# Substitutions in a nanobody against a redoxin domain-containing protein

The target was a redoxin domain-containing protein from an Anaerolineae bacterium.

Target sequence: MSKNHPPSWISRLPGTARALIVYDHREEAHTLDSLMGERGLLLVFIGDIWVPGNEHAIRWVNQITRPLIDEGVLSALVTSNAAHTLKGFFASSPMPLTFPLLADSDLRLRYLCAVERRNAIVLIDVHGYLRVRWSIDGADLPGLRSILRSIQSLNLPAR

Starting nanobody (VHH), numbered sequentially along the chain: EVQLVESGGGLVQAGGFLRLSCELRGSTLGDYLFAWFRQAPGKEREFVAGMKDEAFYSEFVKGRFTISRDNAKSTVYLQMSSLKPEDTAIYFCARIDFFGSSGSFYMKIYWGRGTQVTVSS

Here is the predicted structure of the unmutated complex.
């Protein structure tokens, strides 16, 4: 069993993660499998979208989405808000989104990804391994080029 | 300067009702998003209800609270019914302004001073 794990990883998602359904800002249902790209999934965890400064994460994900697709990685932003609240928020915003904004109001997805108290960015590969975690301190997100170089160096497996 | 003035809070028994008012002074409501938030003792401020065109609600108040607006009076309302002790909080009115485009998106929230709602059991 252990001989098939990646060379570096933080944790492995539990079997219950496959059953988790998370709704997005359009109230559409997702699973980790439906969110997963060819090589991976990048989840950006912020708390309540109404906290000033958290909208910086929206800008950040918009900027990295296209380069990540080139690496076979899809992305999503995860909030502690309910789906219908997110729907109202983005119906009122002039901003189109190119990625799902996920409602994690019961914090289930956050706990499954071992993102406890602080906001963070996690990278999950197609086999369910959490490969990297980057901390977010307030509104300070990591540099886009640094993230991309880290992802490229992992040689993520394709599905 | 944006000034939001809440009123209508008070003490009410469980199962009762209240209507909160939020007057925007010095301008019309326009096309801005207005929302109500609340903060219970020892807890973080949480979203309750919002409205620009259609209303939307937190899961804790859906079906019991109604947000509405009166453009002629520059006033936003929160009609609260079937009140529970857990609805006890300071209620804040807010105007939320969105700016920019995909690369420069920015949000600013203007807060009122709040009005106390206390629901006794």
């Amino acid at each position: 069993m252990s001989k098939n794990h990646p060379p570096s990883w933080i944790s492995r998602l539990p079997g219950t993660a496959r059953a988790l359904i998370v709704y997005d800002h359009r109230e559409e249902a997702h699973t980790l499998d439906s969110l997963m790209g060819e090589r991976g999934l990048l989840l950006v965890f912020i708390g309540d979208i109404w906290v000033p400064g958290n909208e910086h994460a929206i800008r950040w994900v918009n900027q990295i989405t296209r380069p990540l697709i080139d690496e076979g990685v899809l992305s999503a932003l995860v909030t502690s808000n309910a789906a219908h609240t997110l729907k109202g928020f983005f119906a009122s915003s002039p901003m189109p989104l190119t990625f799902p904004l996920l409602a994690d109001s019961d914090l289930r997805l956050r706990y499954l990804c071992a993102v406890e108290r602080r906001n963070a960015i996690v990278l999950i590969d197609v086999h369910g391994y959490l490969r990297v975690r980057w901390s977010i301190d307030g509104a300070d997100l990591p540099g886009l080029r640094s993230i991309l170089r880290s992802i490229q160096s992992l040689n993520l497996p394709a599905r | 300067e944006v000034q939001l003035v809440e009123s209508g809070g008070g003490l009410v028994q469980a199962g009762g009702f209240l209507r909160l008012s939020c007057e925007l002074r010095g301008s019309t409501l326009g096309d801005y998003l207005f929302a109500w938030f609340r903060q219970a003792p020892g807890k973080e401020r949480e979203f309750v209800a919002g409205m620009k065109d259609e209303a939307f609600y937190s899961e804790f108040v859906k079906g019991r609270f109604t947000i509405s607006r009166d453009n002629a009076k520059s006033t936003v309302y929160l009609q609260m019914s079937s009140l529970k002790p857990e609805d006890t909080a300071i209620y804040f009115c807010a105007r939320i302004d969105f700016f920019g485009s995909s690369g420069s998106f920015y949000m600013k929230i203007y807060w009122g001073r709040g009005t106390q709602v206390t629901v006794s059991s």

All structures and binding outcomes here were computed rather than measured, and only experiments could confirm them.

## Trial 1: G100F

Binder G100, in CDR3, only grazed target P94. With phenylalanine there, the design came out ahead of the starting nanobody in the prediction and became the template, the best design so far and the basis for further substitutions.

The new ring lay against the target loop of P94, M95 and P96. Covering this nonpolar patch probably outweighed the loss of a backbone hydrogen bond from binder M107 to target E55.

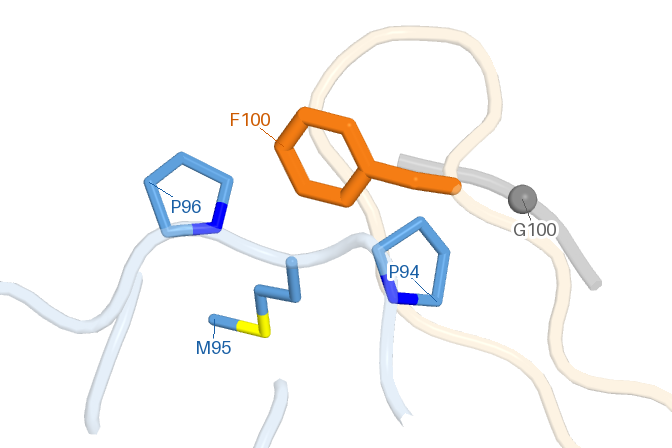
G100F beside target P94, M95 and P96, with the old residue in gray, the new one in orange and target residues in blue. Dashes in these pictures mark polar contacts in a single prediction; the discussion ignores those that don't recur across predictions.

## Trial 2: S104G

Binder S104, in CDR3, made only faint contact with target R59. The glycine variant fell behind in the prediction and was dropped.

G104 remained marginal to R59, while binder F100 lost its contact with target P96. Glycine may have loosened the loop that positioned the ring.

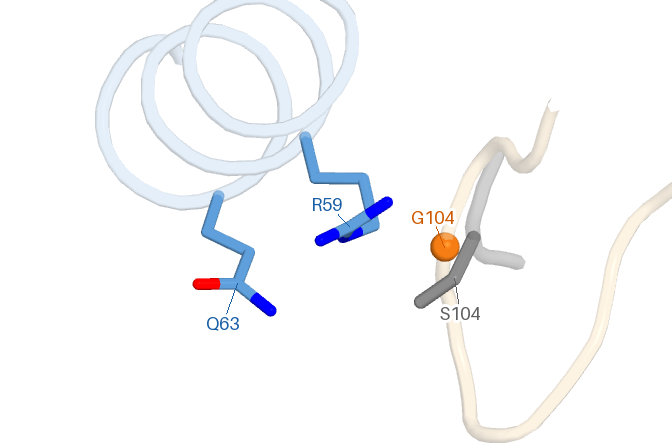
S104G with target R59 and Q63.

## Trial 3: Y57K, F100T and G103R

In the binder's CDR2, Y57 formed backbone hydrogen bonds to target H84 and T85. In CDR3, F100 covered target P94 through P96, and G103 brushed target N62. Together, the substitutions came out behind the template in the prediction.

K57 kept only the bond to T85, T100 reached only P94, and R103 skimmed target R59. Binder M107 regained its contact with target W50 and its backbone bond to E55. Reduced coverage of the proline-rich loop was a plausible cause, though no substitution was isolated.

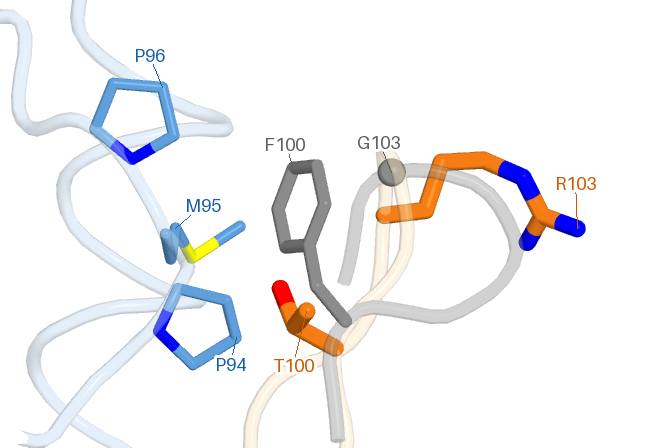
F100T and G103R with target P94, M95 and P96.

## Trial 4: F105V

Binder F105, in CDR3, nestled among target E55, I58, F89 and M95 and made a backbone hydrogen bond to R59. The prediction put valine far behind.

V105 retained only M95, and binder F100 slipped off target P96. Valine is hydrophobic, but it was probably too short to span the target's helical residues and the neighboring loop.

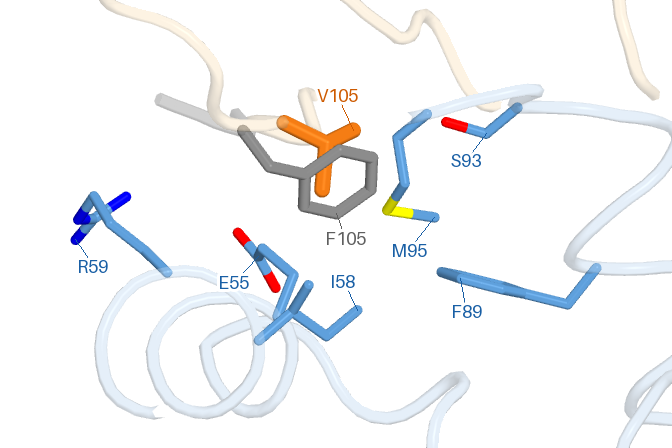
F105V among target E55, I58, R59, F89, S93 and M95.

## Trial 5: S58G

Binder S58, in CDR2, sat just within reach of target T85. Glycine came out about level in the prediction, so the template stayed unchanged.

G58 was equally peripheral. Target H84 lost a backbone hydrogen bond from binder Y57 and a contact with binder K62, which suggested that neither contributed much.

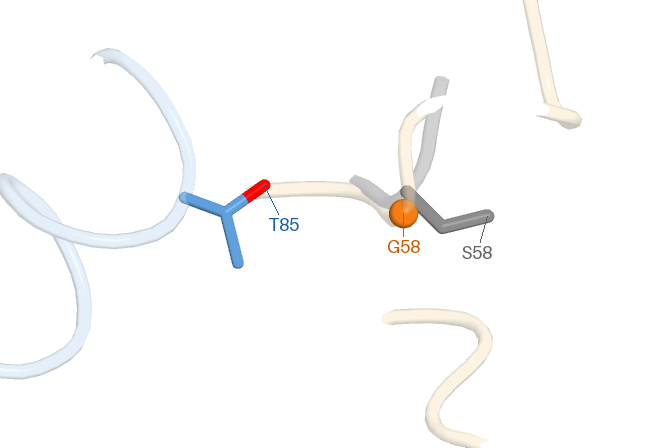
S58G beside target T85.

## Trial 6: F56I

Binder F56, in CDR2, rested against target W50 and G88. Isoleucine left the design behind in the prediction, and F56 was retained.

I56 touched both residues and added target T85, while binder W111 gained target P52. However, binder L33 and K52 both lost target S92. The branched side chain may have seated the binder less favorably than the flat ring did.

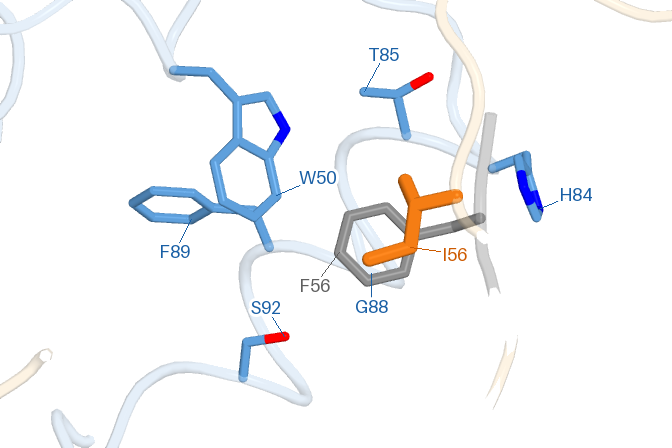
F56I with target W50, H84, T85, G88, F89 and S92.

## Trial 7: M107R

Binder M107, in CDR3, leaned against target E55. Arginine came out ahead in the prediction and entered the template.

R107 formed a salt bridge with E55, hydrogen-bonded to target N54 and the backbone of I49 and W50, and lay against P52 and E55. Its positive guanidinium group probably suited this cluster of acceptors, to which methionine's side chain could donate no hydrogen bonds. That apparently outweighed the contacts lost by binder K52, Y57 and K62 with target S92, T85 and H84, respectively.

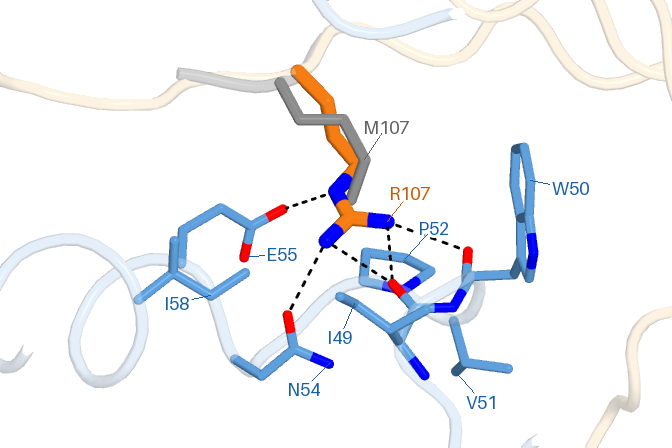
M107R with target I49, W50, P52, N54 and E55.

## Trial 8: F98Y

Binder F98, in CDR3, was surrounded by target W50, F89, S92, S93 and P94. Tyrosine landed far behind the template in the prediction.

Y98 lost W50 and P94, and binder F100 also lost P94. Binder R107 traded its bond to the target backbone at W50 for one at V51, and binder Y106 gained target R59. The site probably had no room for the added hydroxyl unless the ring shifted.

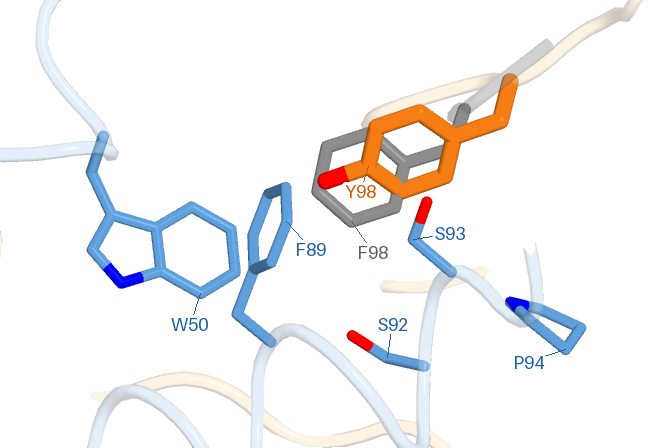
F98Y among target W50, F89, S92, S93 and P94.

## Trial 9: S58T, F99Y and Y106G

Binder S58 in CDR2 and F99 and Y106 in CDR3 had only glancing contacts with target T85, P94 and R59, respectively. This combination moved ahead in the prediction, and all three substitutions were carried into the template.

T58 and Y99 stayed peripheral, G106 made no lasting contact with the target, and binder E59 eased away from target A82. These contacts did not explain the gain, and no single substitution could be credited.

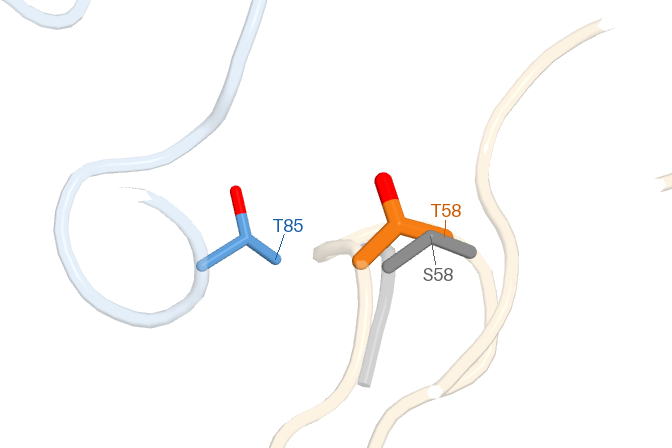
S58T beside target T85.

## Trial 10: F100G

Binder F100, in CDR3, still lay across target P94, M95 and P96. Returning it to glycine put the design behind in the prediction, so the ring stayed.

G100 hardly reached P94, and a new contact between binder S102 and target N62 did not compensate. This mirrored trial 1 and supported the value of covering that loop.

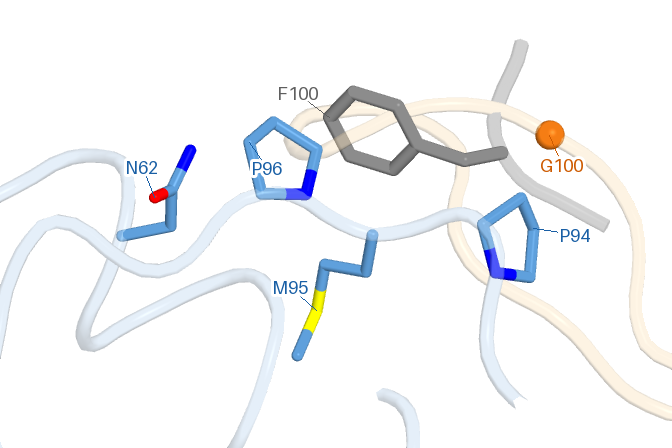
F100G with target N62, P94, M95 and P96.

## Trial 11: Y57L

Binder Y57, in CDR2, now only brushed target H84 and T85. Leucine finished roughly even with the template in the prediction and was not adopted.

L57 made the same faint contacts, so the aromatic ring appeared dispensable here.

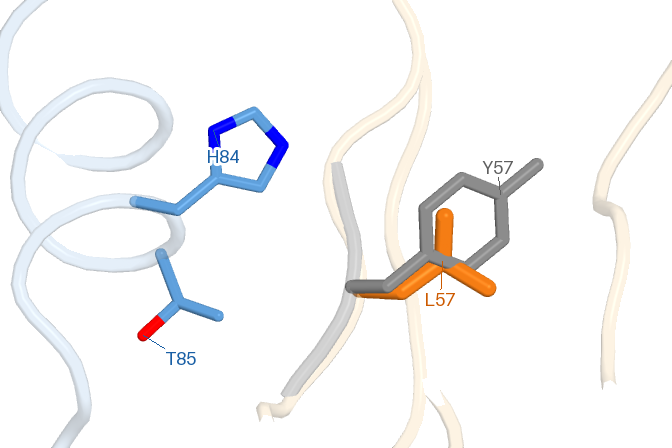
Y57L beside target H84 and T85.

## Trial 12: E59L

Binder E59, in CDR2, was in marginal contact with target A82. The prediction placed leucine neither clearly ahead nor behind, and E59 remained.

L59 settled against A82, but this small nonpolar contact probably buried too little surface to matter.

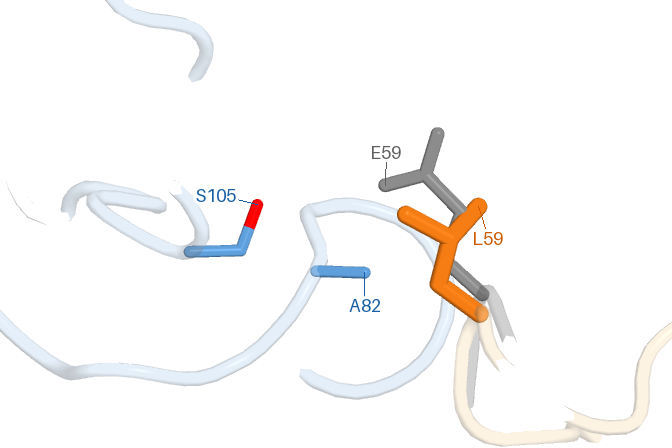
E59L with target A82 and S105.

## Trial 13: Y99D

Binder Y99, in CDR3, grazed target P94. With aspartate, the design came out about level in the prediction, and the template kept Y99.

D99 also just reached P94. Binder R107 gained a bond to the backbone of target V51, while binder L33 lost target S92. Tolerance of a small, charged residue suggested that position 99 faced mostly solvent.

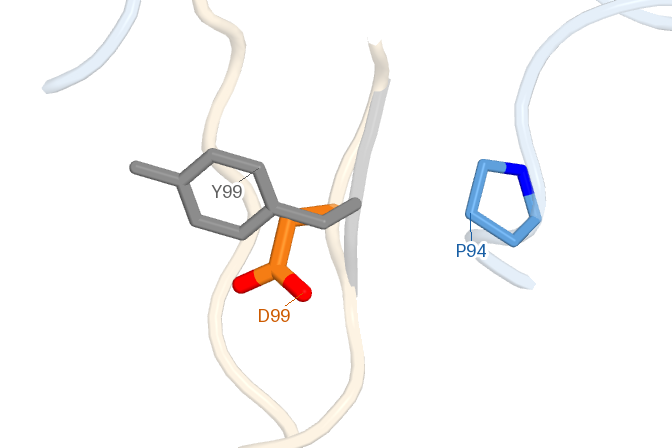
Y99D beside target P94.

## Trial 14: F98L

Binder F98, in CDR3, contacted target W50, F89, S92, S93 and P94. The leucine variant came out behind in the prediction and was set aside.

L98 kept only F89 and S93. Binder F37 lost target V51, although binder E59 gained target A82. Taken with F98Y, this suggested a site closely matched to phenylalanine, which leucine underfilled.

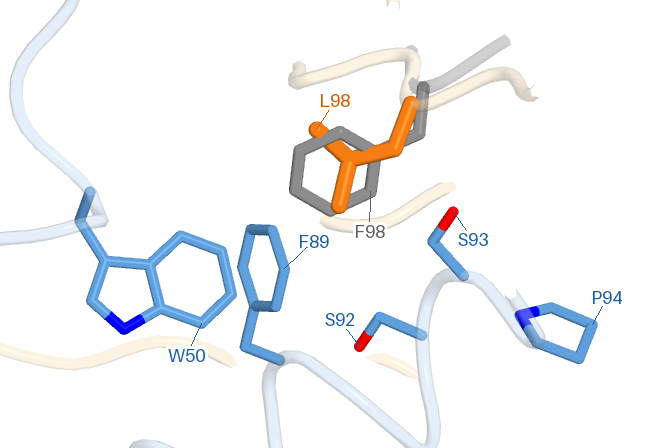
F98L among target W50, F89, S92, S93 and P94.

## Trial 15: Y57L, S104A and F105Q

Binder Y57, in CDR2, skimmed target H84 and T85. In CDR3, S104 brushed target R59, while F105 contacted target E55, I58, F89 and M95 and made a backbone bond to R59. In the prediction, the combination fell far behind the template.

L57 stayed peripheral and A104 rested against R59. Q105 hydrogen-bonded to target S93 but kept only M95 of the ring's partners, and binder F100 lost target P96. Since Y57L alone had been neutral and F105V very costly, losing the ring was the likeliest cause, although S104A was never tested alone.

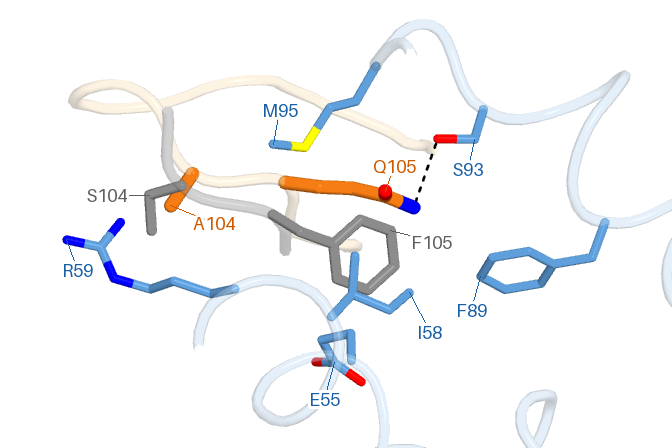
F105Q and S104A with target E55, I58, R59, F89, S93 and M95.

## Trial 16: R107Y

Binder R107, in CDR3, formed a salt bridge with target E55 and hydrogen bonds to the backbone of I49 and W50. Tyrosine came out far behind in the prediction, and arginine was kept.

Y107 held the bond to I49 and touched target E55 and F89, but the salt bridge and the bond to W50 disappeared. Binder F37, F47 and F56 also lost contacts with target V51, D48 and W50, respectively. A rigid, neutral ring probably could not replace arginine's charge and spread of donors.

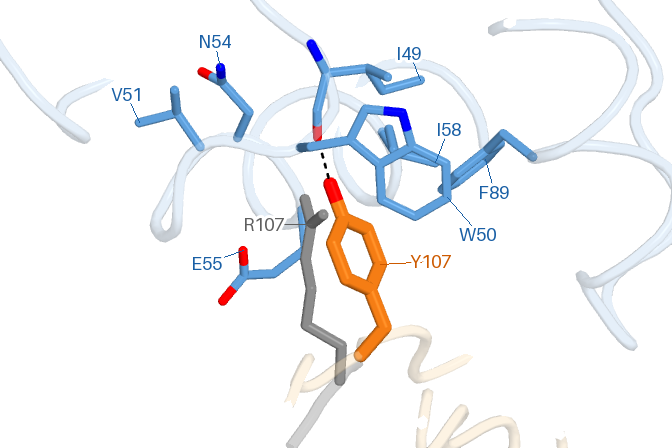
R107Y with target I49, W50, V51, N54, E55, I58 and F89.

## The final design

The best design was the template from trial 9, carrying S58T, F99Y, G100F, Y106G and M107R. It came out far ahead of the starting nanobody in the prediction, and its interface was modelled with confidence.

Final sequence: EVQLVESGGGLVQAGGFLRLSCELRGSTLGDYLFAWFRQAPGKEREFVAGMKDEAFYTEFVKGRFTISRDNAKSTVYLQMSSLKPEDTAIYFCARIDFYFSSGSFGRKIYWGRGTQVTVSS

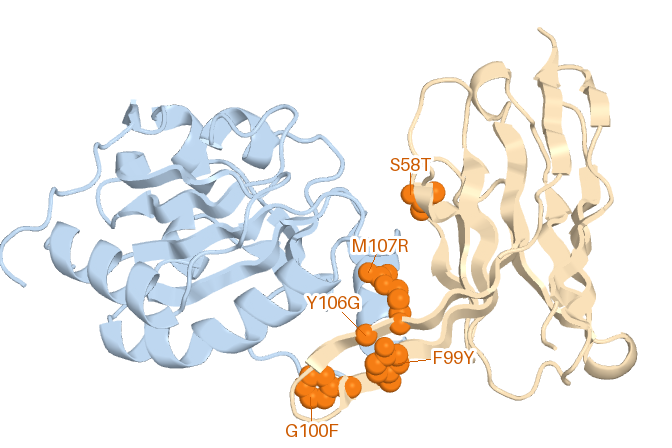
The whole final complex, with the target in pale blue, the binder in pale orange and side chains that differ from the start as orange spheres.

## What the predictions favored

The predictions favored three phenylalanines and an arginine in the binder's CDR3. F98 fitted between target W50, F89 and S92 through P94, F100 covered target P94 through P96, and F105 bridged target E55, I58, F89 and M95. R107 supplied a positive charge for target E55 and donors for the backbone of I49 and W50.

Binder L33, F37, F47, F56 and I96 surrounded target W50. Only F56 was varied among these, and its ring was preferred to isoleucine. Binder positions 57, 58, 59 and 99 tolerated the single substitutions tried.

The changes to avoid, by these predictions, were smaller side chains at binder positions 98, 100 and 105, an added hydroxyl at 98, glycine at 104, and neutral methionine or tyrosine at 107.